# Interface edits in a minibinder against SsgA

The target was the sporulation and cell division protein SsgA from Actinomycetospora.

Target sequence: MRVPVVLELVRADRPPVPARVELRYTGAEPYAVLLAFPTAHAREVVWRFSRALLAQGLIEAAGEGDVRLRPLDAPGPDEVVEIELRSPGERALFRAPHEVLRAYLARTQEHIAFGTEHEWLDLDHAVAMLRLAPPTSGVRDVG

Starting binder sequence: SPSSSERLARAAEEARRRAREAAEEDATEEDLEAALEALIEYLKELQPGFEPSERQIERLREARKRIVREEREARRRR

This is the structural model for those sequences.
């Protein structure tokens, strides 16, 4: 499932600018939501975070580490949610319409209801991959 | 992205280390629980938002037992 949305990129001392991004949901990652940012030359940067975190962030400030969500303004049609994305040496702030995020979340639940995600996760395969994961010493992937 | 790859690698190494400790002849129940906890933390890094159900926790206890058994057998062959 893919939903194009326009977010506002918040900039210090300058007006916000529109950012065209894509919300994604797949049964291969039933616990996560994906936020895809297009970059140059048909490449993209994809942020993966908890679907439960998104649900919490629509109600009250939620998050830790790389992704934080905070509802702004009073409830209503003009309510927005602030999304903070952190990476090493960089932080980005976006604002999304609350209703767009709520509708997206509802659509993910039509595909896979909360509490049923375990039916889509191949737990034995995920555990088997542990023994094949590279050690932390030596060359590290930059992802 | 880069920090998530590093977190996953660290969680995988920690899970493997705890499994090796749980495979020792003098391993305690505390060592076994630490191996389970590390396995769960690895899965949370692998699948953002993963929260194991009670049934999944029980399946992970069985998976831990298999990993520990395999580690013990590998030591005997060497």
């Amino acid at each position: 499932m893919r939903v194009p949305v326009v977010l506002e990129l918040v900039r210090a001392d300058r007006p916000p600018v529109p950012a065209r991004v894509e919300l994604r949901y797949t049964g291969a990652e039933p616990y996560a939501v994906l936020l895809a940012f297009p970059t140059a030359h048909a490449r993209e940067v994809v942020w993966r975070f908890s679907r439960a975190l998104l649900a919490q962030g629509l109600i009250e400030a939620a998050g830790e580490g790389d992704v934080r969500l905070r509802p702004l303004d009073a409830p209503g049609p003009d309510e927005v949610v602030e999304i903070e994305l952190r990476s090493p040496g960089e932080r980005a702030l976006f604002r999304a319409p609350h209703e767009v995020l709520r509708a997206y979340l509802a659509r993910t639940q039509e595909h896979i209801a909360f509490g049923t995600e375990h039916e889509w996760l191949d737990l034995d395969h995920a555990v088997a991959m542990l023994r094949l994961a590279p050690p932390t010493s030596g060359v590290r992937d930059v992802g | 992205s880069p920090s998530s790859s590093e977190r996953l690698a660290r969680a995988a190494e920690e899970a493997r280390r705890r499994a090796r400790e749980a495979a020792e002849e003098d391993a305690t129940e505390e060592d076994l629980e630490a191996a389970l906890e590390a396995l769960i933390e690895y899965l949370k890094e692998l699948q953002p938002g993963f929260e194991p159900s009670e049934r999944q926790i029980e399946r992970l206890r069985e998976a831990r037992k298999r990993i520990v058994r395999e580690e013990r057998e590998a030591r005997r062959r060497r």

All structures and binding outcomes described here were predicted computationally, not measured.

## 1. L46Q

Under L46Q, predicted binding to the target was essentially unchanged. In binder helix 2, L46 had rested against target A126 and hydrogen-bonded through its backbone to target R48. Glutamine kept that bond but lay against target E29 instead. Contacts elsewhere were both gained and lost, and may have offset one another. The starting design remained the parent.

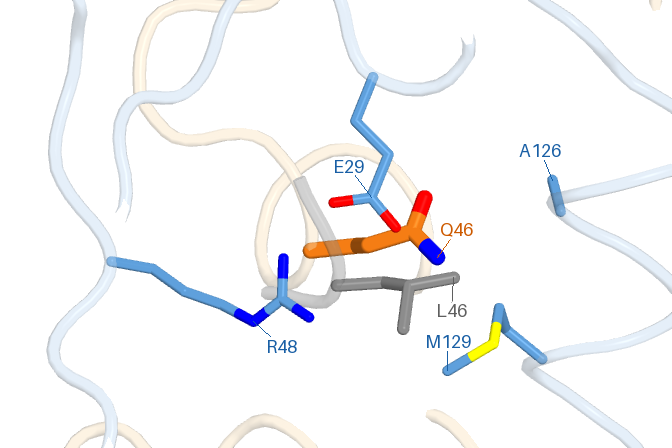
L46Q beside target E29, R48, A126 and M129, with the old side chain in gray, the new one in orange and target residues in blue. Throughout, dashed lines are the polar contacts of just the one model drawn; some don't hold up in repeat predictions, and the text doesn't count them.

## 2. E71Q

The computed effect of E71Q on binding was unfavorable. E71, in binder helix 3, had no persistent target contact, yet with a neutral amide in place of its carboxylate the binder could not be placed reliably. The contacts did not explain this result, and the edit was dropped.

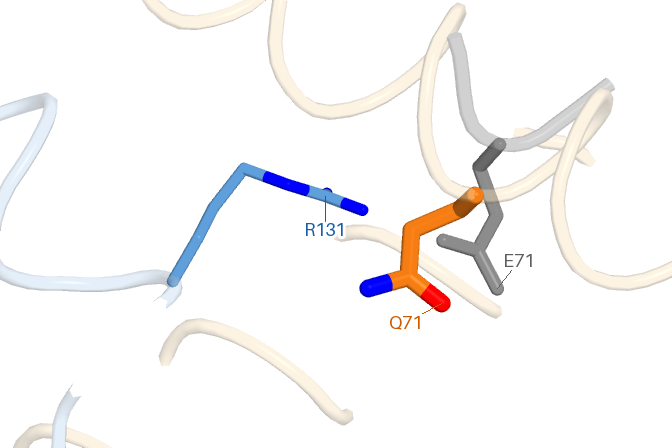
E71Q near target R131, with the variant superimposed on the parent's pose.

## 3. A9Y

Swapping in A9Y gave a weaker predicted binder. A9, in binder helix 1, had only grazed target T136, and the variant had no well-defined binding mode. A large aromatic ring may have been hard to accommodate beside this stretch of the target. Alanine was retained.

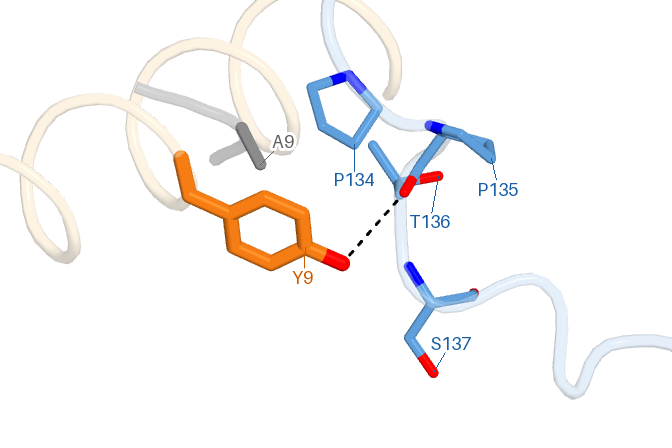
A9Y with target P134, P135, T136 and S137.

## 4. F50Y

For modelled binding to the target, F50Y was harmful. F50, in the loop between binder helices 2 and 3, had lain against target Y31 and L121, whereas the variant's placement was uncertain. Tyrosine adds only a hydroxyl, suggesting that this hydrophobic contact lacked either room or a hydrogen-bond partner for it. Phenylalanine was kept.

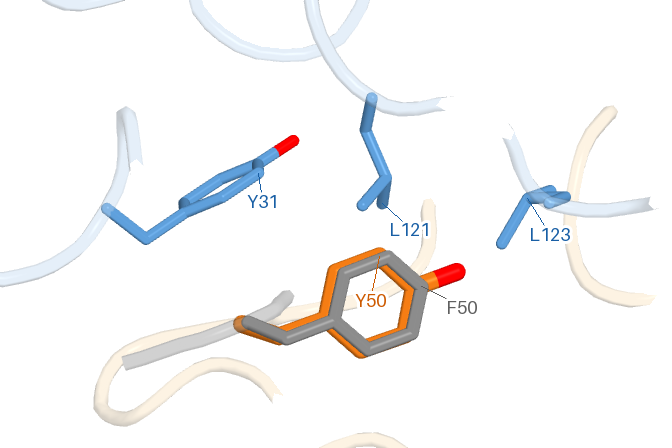
F50Y with target Y31, L121 and L123.

## 5. L39Q

Under L39Q, binding was predicted to be much worse. L39, in binder helix 2, had made only marginal contact with target V127 and L130, but the variant yielded no reliable complex. Such light contact hardly explained the size of the loss; leucine may also have supported the packing of the binder's own helices. The parent was unchanged.

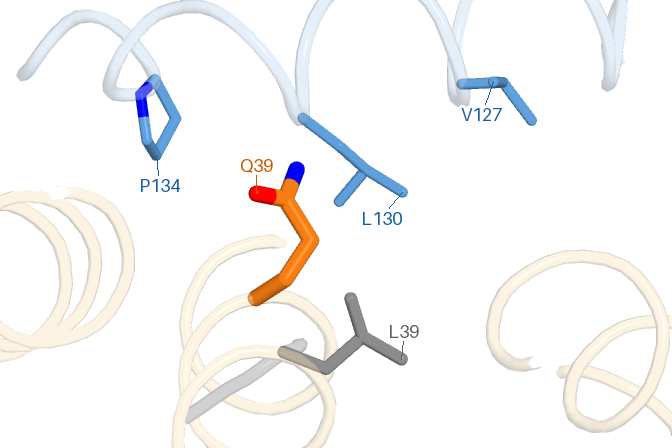
L39Q with target V127, L130 and P134.

## 6. R16L

The predicted effect of R16L on binding was strongly favorable. R16, in binder helix 1, had contacted target L130 and A133 and hydrogen-bonded to their backbones. Leucine gave up those bonds and settled against target L130 and R131. Binder Y42 gained a hydrogen bond to the backbone of target L130, and binder S1 met target W47, while binder Q56 lost its bond to target Y31. A compact nonpolar side chain probably suited the surface around target L130 better than a long, charged one. The R16L variant became the parent.

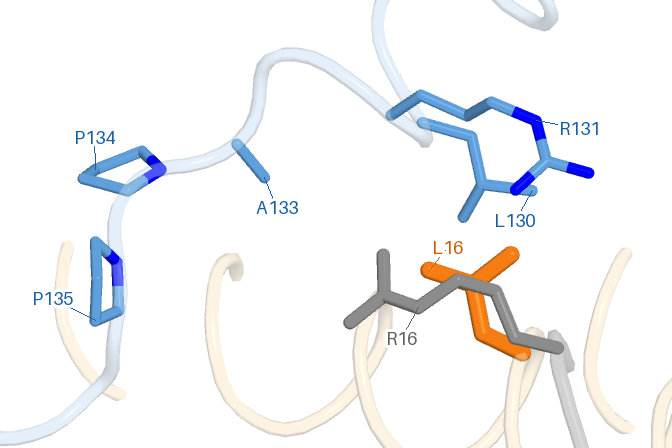
R16L with target L130, R131, A133, P134 and P135.

## 7. L46Q

Swapping L46Q into the new parent left a far weaker predicted binder. Binder L46 had still contacted target A126 and R48, but this time the glutamine variant could not be positioned with confidence. The same edit had been neutral before R16L, so its effect appeared to depend on the surrounding sequence, for reasons the contacts did not reveal. It was not adopted here.

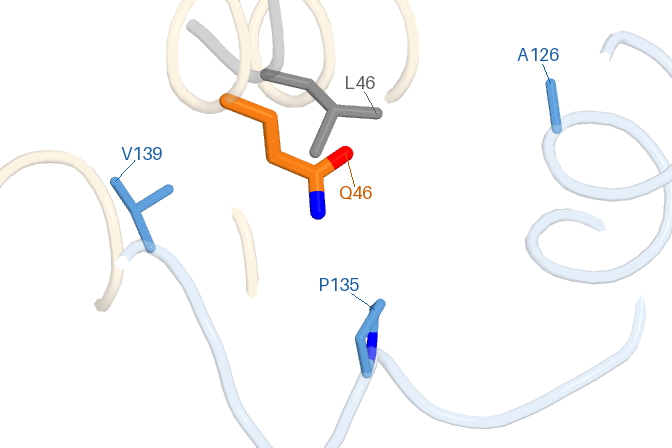
L46Q with target A126, P135 and V139.

## 8. A15L

For computed binding, A15L was very harmful. A15, in binder helix 1, had sat against target L130, and enlarging it left the complex poorly defined. Although leucine had helped at the adjacent position, the space here may have admitted only a small side chain. Alanine stayed.

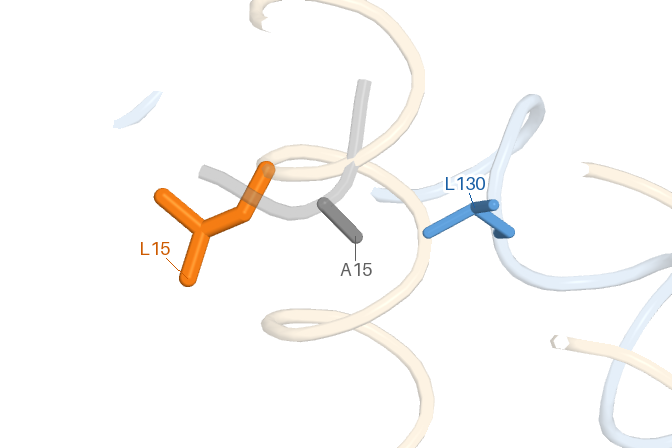
A15L near target L130, with the variant overlaid on the parent's pose.

## 9. A12Q

Under A12Q, predicted binding was better. A12, in binder helix 1, had scarcely reached target L130. Glutamine hydrogen-bonded to the backbones of target L130 and L132 and lay against target L130 and P134. Binder Y42 also gained contact with target M129, although binder A15, L16 and P48 lost their respective contacts with target L130, R131 and A32. The amide plausibly satisfied backbone groups left exposed at the end of the target helix. A12Q was carried forward with R16L.

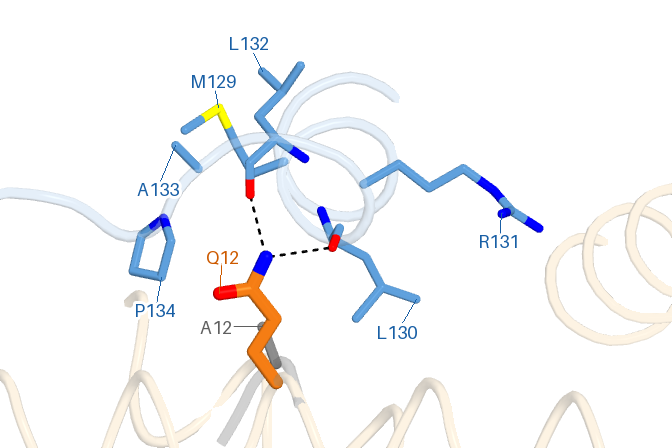
A12Q with target residues M129 through P134.

## 10. Q12I

The modelled effect of Q12I on binding was strongly unfavorable. Isoleucine could not supply the side-chain hydrogen bonds that binder Q12 had made to target L130 and L132, and no dependable pose emerged. With glutamine ahead of both alanine and isoleucine, this position seemed to reward polar reach more than nonpolar bulk. Glutamine was retained.

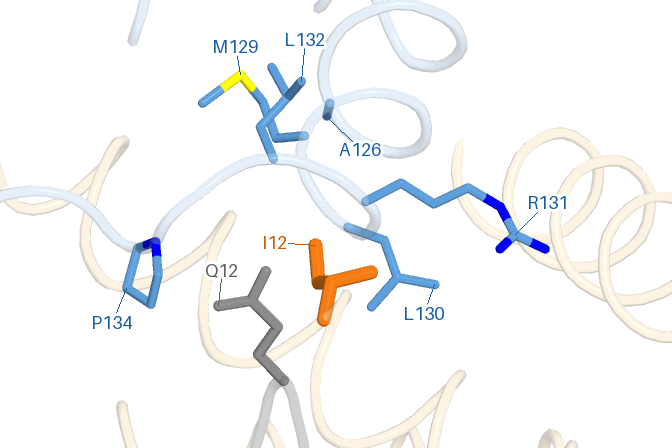
Q12I near target L130, L132 and P134, with the variant superimposed on the parent's pose.

## 11. L46A

Swapping in L46A produced a much weaker binder in the prediction. Alanine preserved the backbone hydrogen bond to target R48 but lost leucine's packing against target A126 and M129. Other contacts rearranged, with binder Y42 no longer lying against target M129 and binder L39 replacing binder L43 at target V127. The backbone bond was apparently insufficient without a side chain long enough to reach the target surface. The edit was discarded.

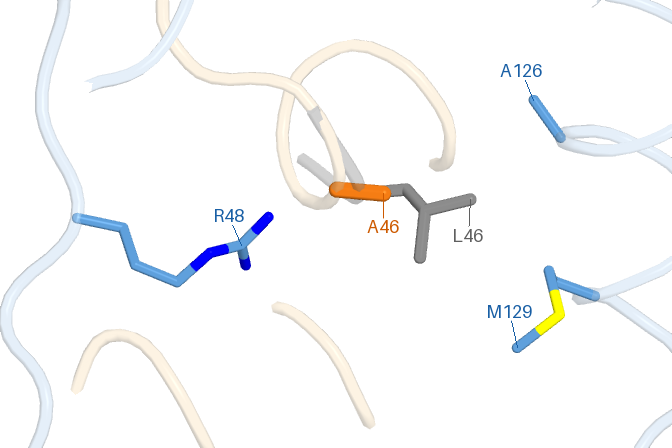
L46A with target R48, A126 and M129.

## 12. S1W

For predicted binding, S1W was detrimental. At the binder's N terminus, S1 had hydrogen-bonded to target D66, whereas tryptophan leaned on target G65. Contact with a glycine probably did not repay the loss of a polar partner for the carboxylate. Serine was kept.

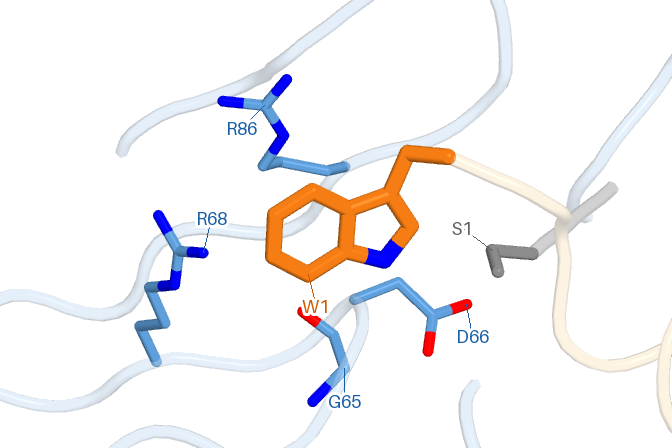
S1W near target G65, D66, R68 and R86, with the parent overlaid on the variant's pose.

## 13. Q56H

Under Q56H, computed binding was far worse. Q56, in binder helix 3, had touched target H118 and L123, but histidine retained only the former. Binder Y42 also lost its packing and hydrogen bond with target M129, and binder L43 parted from target V127. The rigid ring may have fitted less well than the flexible amide, disturbing how binder helix 2 sat on the target. The parent was retained.

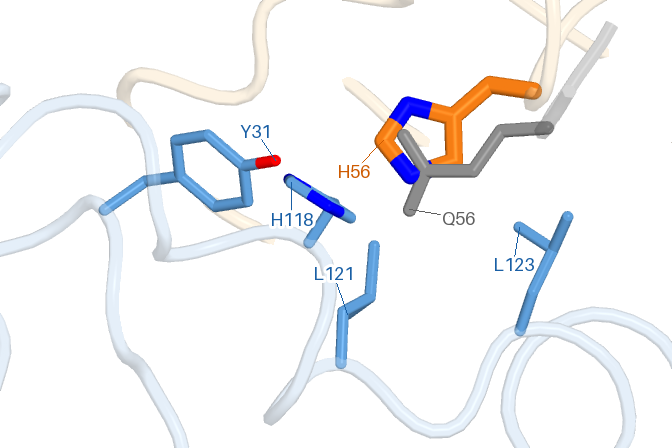
Q56H with target Y31, H118, L121 and L123.

## 14. E71R

The expected effect of E71R on binding was markedly unfavorable. In this parent, binder E71 formed a salt bridge with target R131, and reversing its charge left the binder without a credible placement. Repulsion between the arginines was a plausible contributor. However, E71Q had been harmful when no steady bridge was present, so the glutamate may have had another role as well. The edit was dropped.

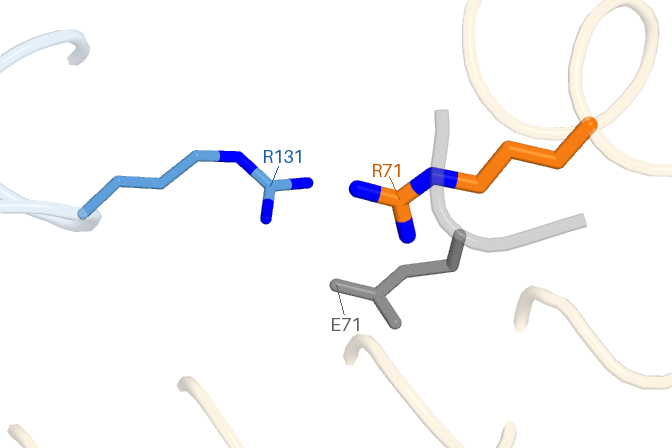
E71R near target R131, with the variant superimposed on the parent's pose.

## 15. E6R and L46Q

Swapping in E6R and L46Q together gave a stronger predicted binder. In binder helix 1, E6 had lacked a lasting target contact, and arginine only brushed target P88. Binder Q46 preserved leucine's backbone bond to target R48 and its packing against target A126 and M129, while adding a hydrogen bond to the backbone of A126. Binder P48 regained target A32, whereas binder Y42 and Q47 no longer lay against target M129 and E29, respectively.

The new hydrogen bond may have helped, but neither edit was tried alone on this parent, and L46Q had been neutral or very harmful in earlier ones. The gain could therefore be assigned only to the pair, and both edits were carried forward.

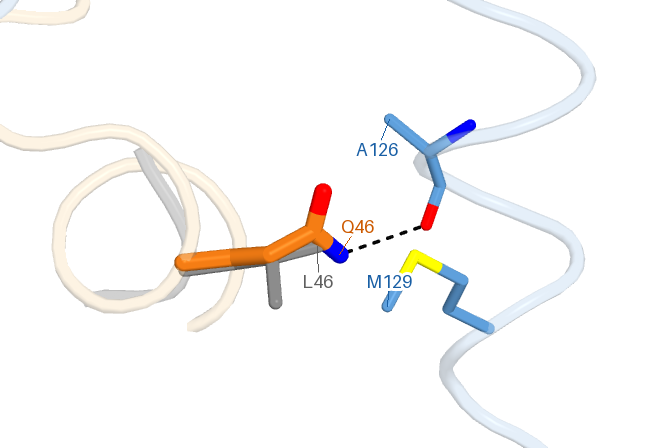
L46Q with target A126 and M129.

## 16. E51M

For modelled binding, E51M was of little consequence. Glutamate and methionine at this binder loop position both merely skimmed target Y31, suggesting a peripheral site. Binder S1 and Q12 lost hydrogen bonds to target D66 and L132, respectively, and binder L8 lost contact with target P135, without an evident penalty. The parent was kept.

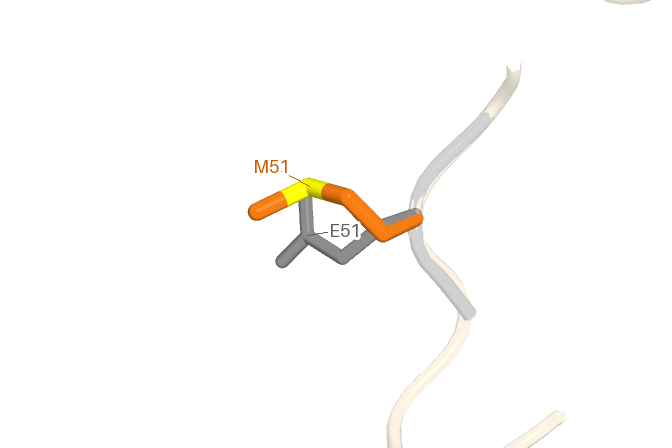
E51M, with no target residue near enough to be drawn.

## Final design and target preferences

The best design came from trial 15 and carried E6R, A12Q, R16L and L46Q. It was predicted to bind far better than the starting design, with a confidently modelled interface.

Final binder sequence: SPSSSRRLARAQEEALRRAREAAEEDATEEDLEAALEALIEYLKEQQPGFEPSERQIERLREARKRIVREEREARRRR

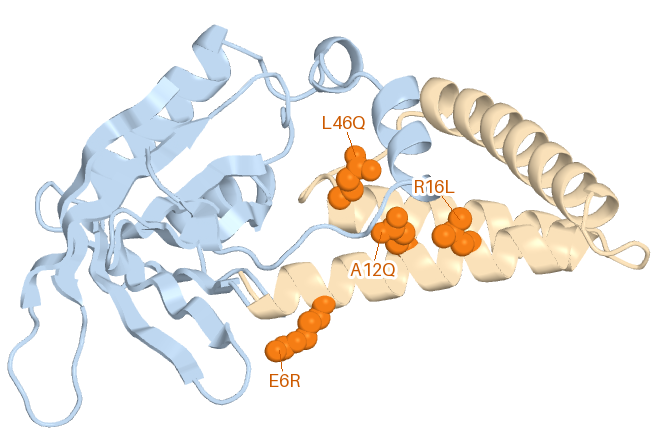
The final complex, with the target in pale blue, the binder in pale orange and side chains that differ from the start as orange spheres.

The predictions favored a binder that covered the nonpolar face of the target helix from L123 to L130 and hydrogen-bonded to the backbone near its end. The clearest gains came from a hydrophobic leucine at binder position 16 and a glutamine amide at position 12, with binder Y42 also bonding to that backbone. Binder position 46 appeared to need enough length to reach target A126 and M129. Leucine provided it, while glutamine featured in a gain only alongside E6R in a parent already carrying A12Q and R16L.

Beside this patch, the predictions favored phenylalanine at binder position 50, against target Y31 and L121, and glutamine at position 56, against target H118 and L123. Polar contacts bordered the interface: binder S1, S3 and R7 engaged target D66, binder R59 paired with target D124, and the acidic binder residues E70 and E71 paired with target R131. Of these polar positions, only 1 and 71 were varied.

The predictions disfavored added bulk at binder positions 1, 9 and 15, glutamine at 39, isoleucine at 12, truncation to alanine at 46, a ring hydroxyl at 50, histidine at 56, and removal or reversal of the negative charge at 71.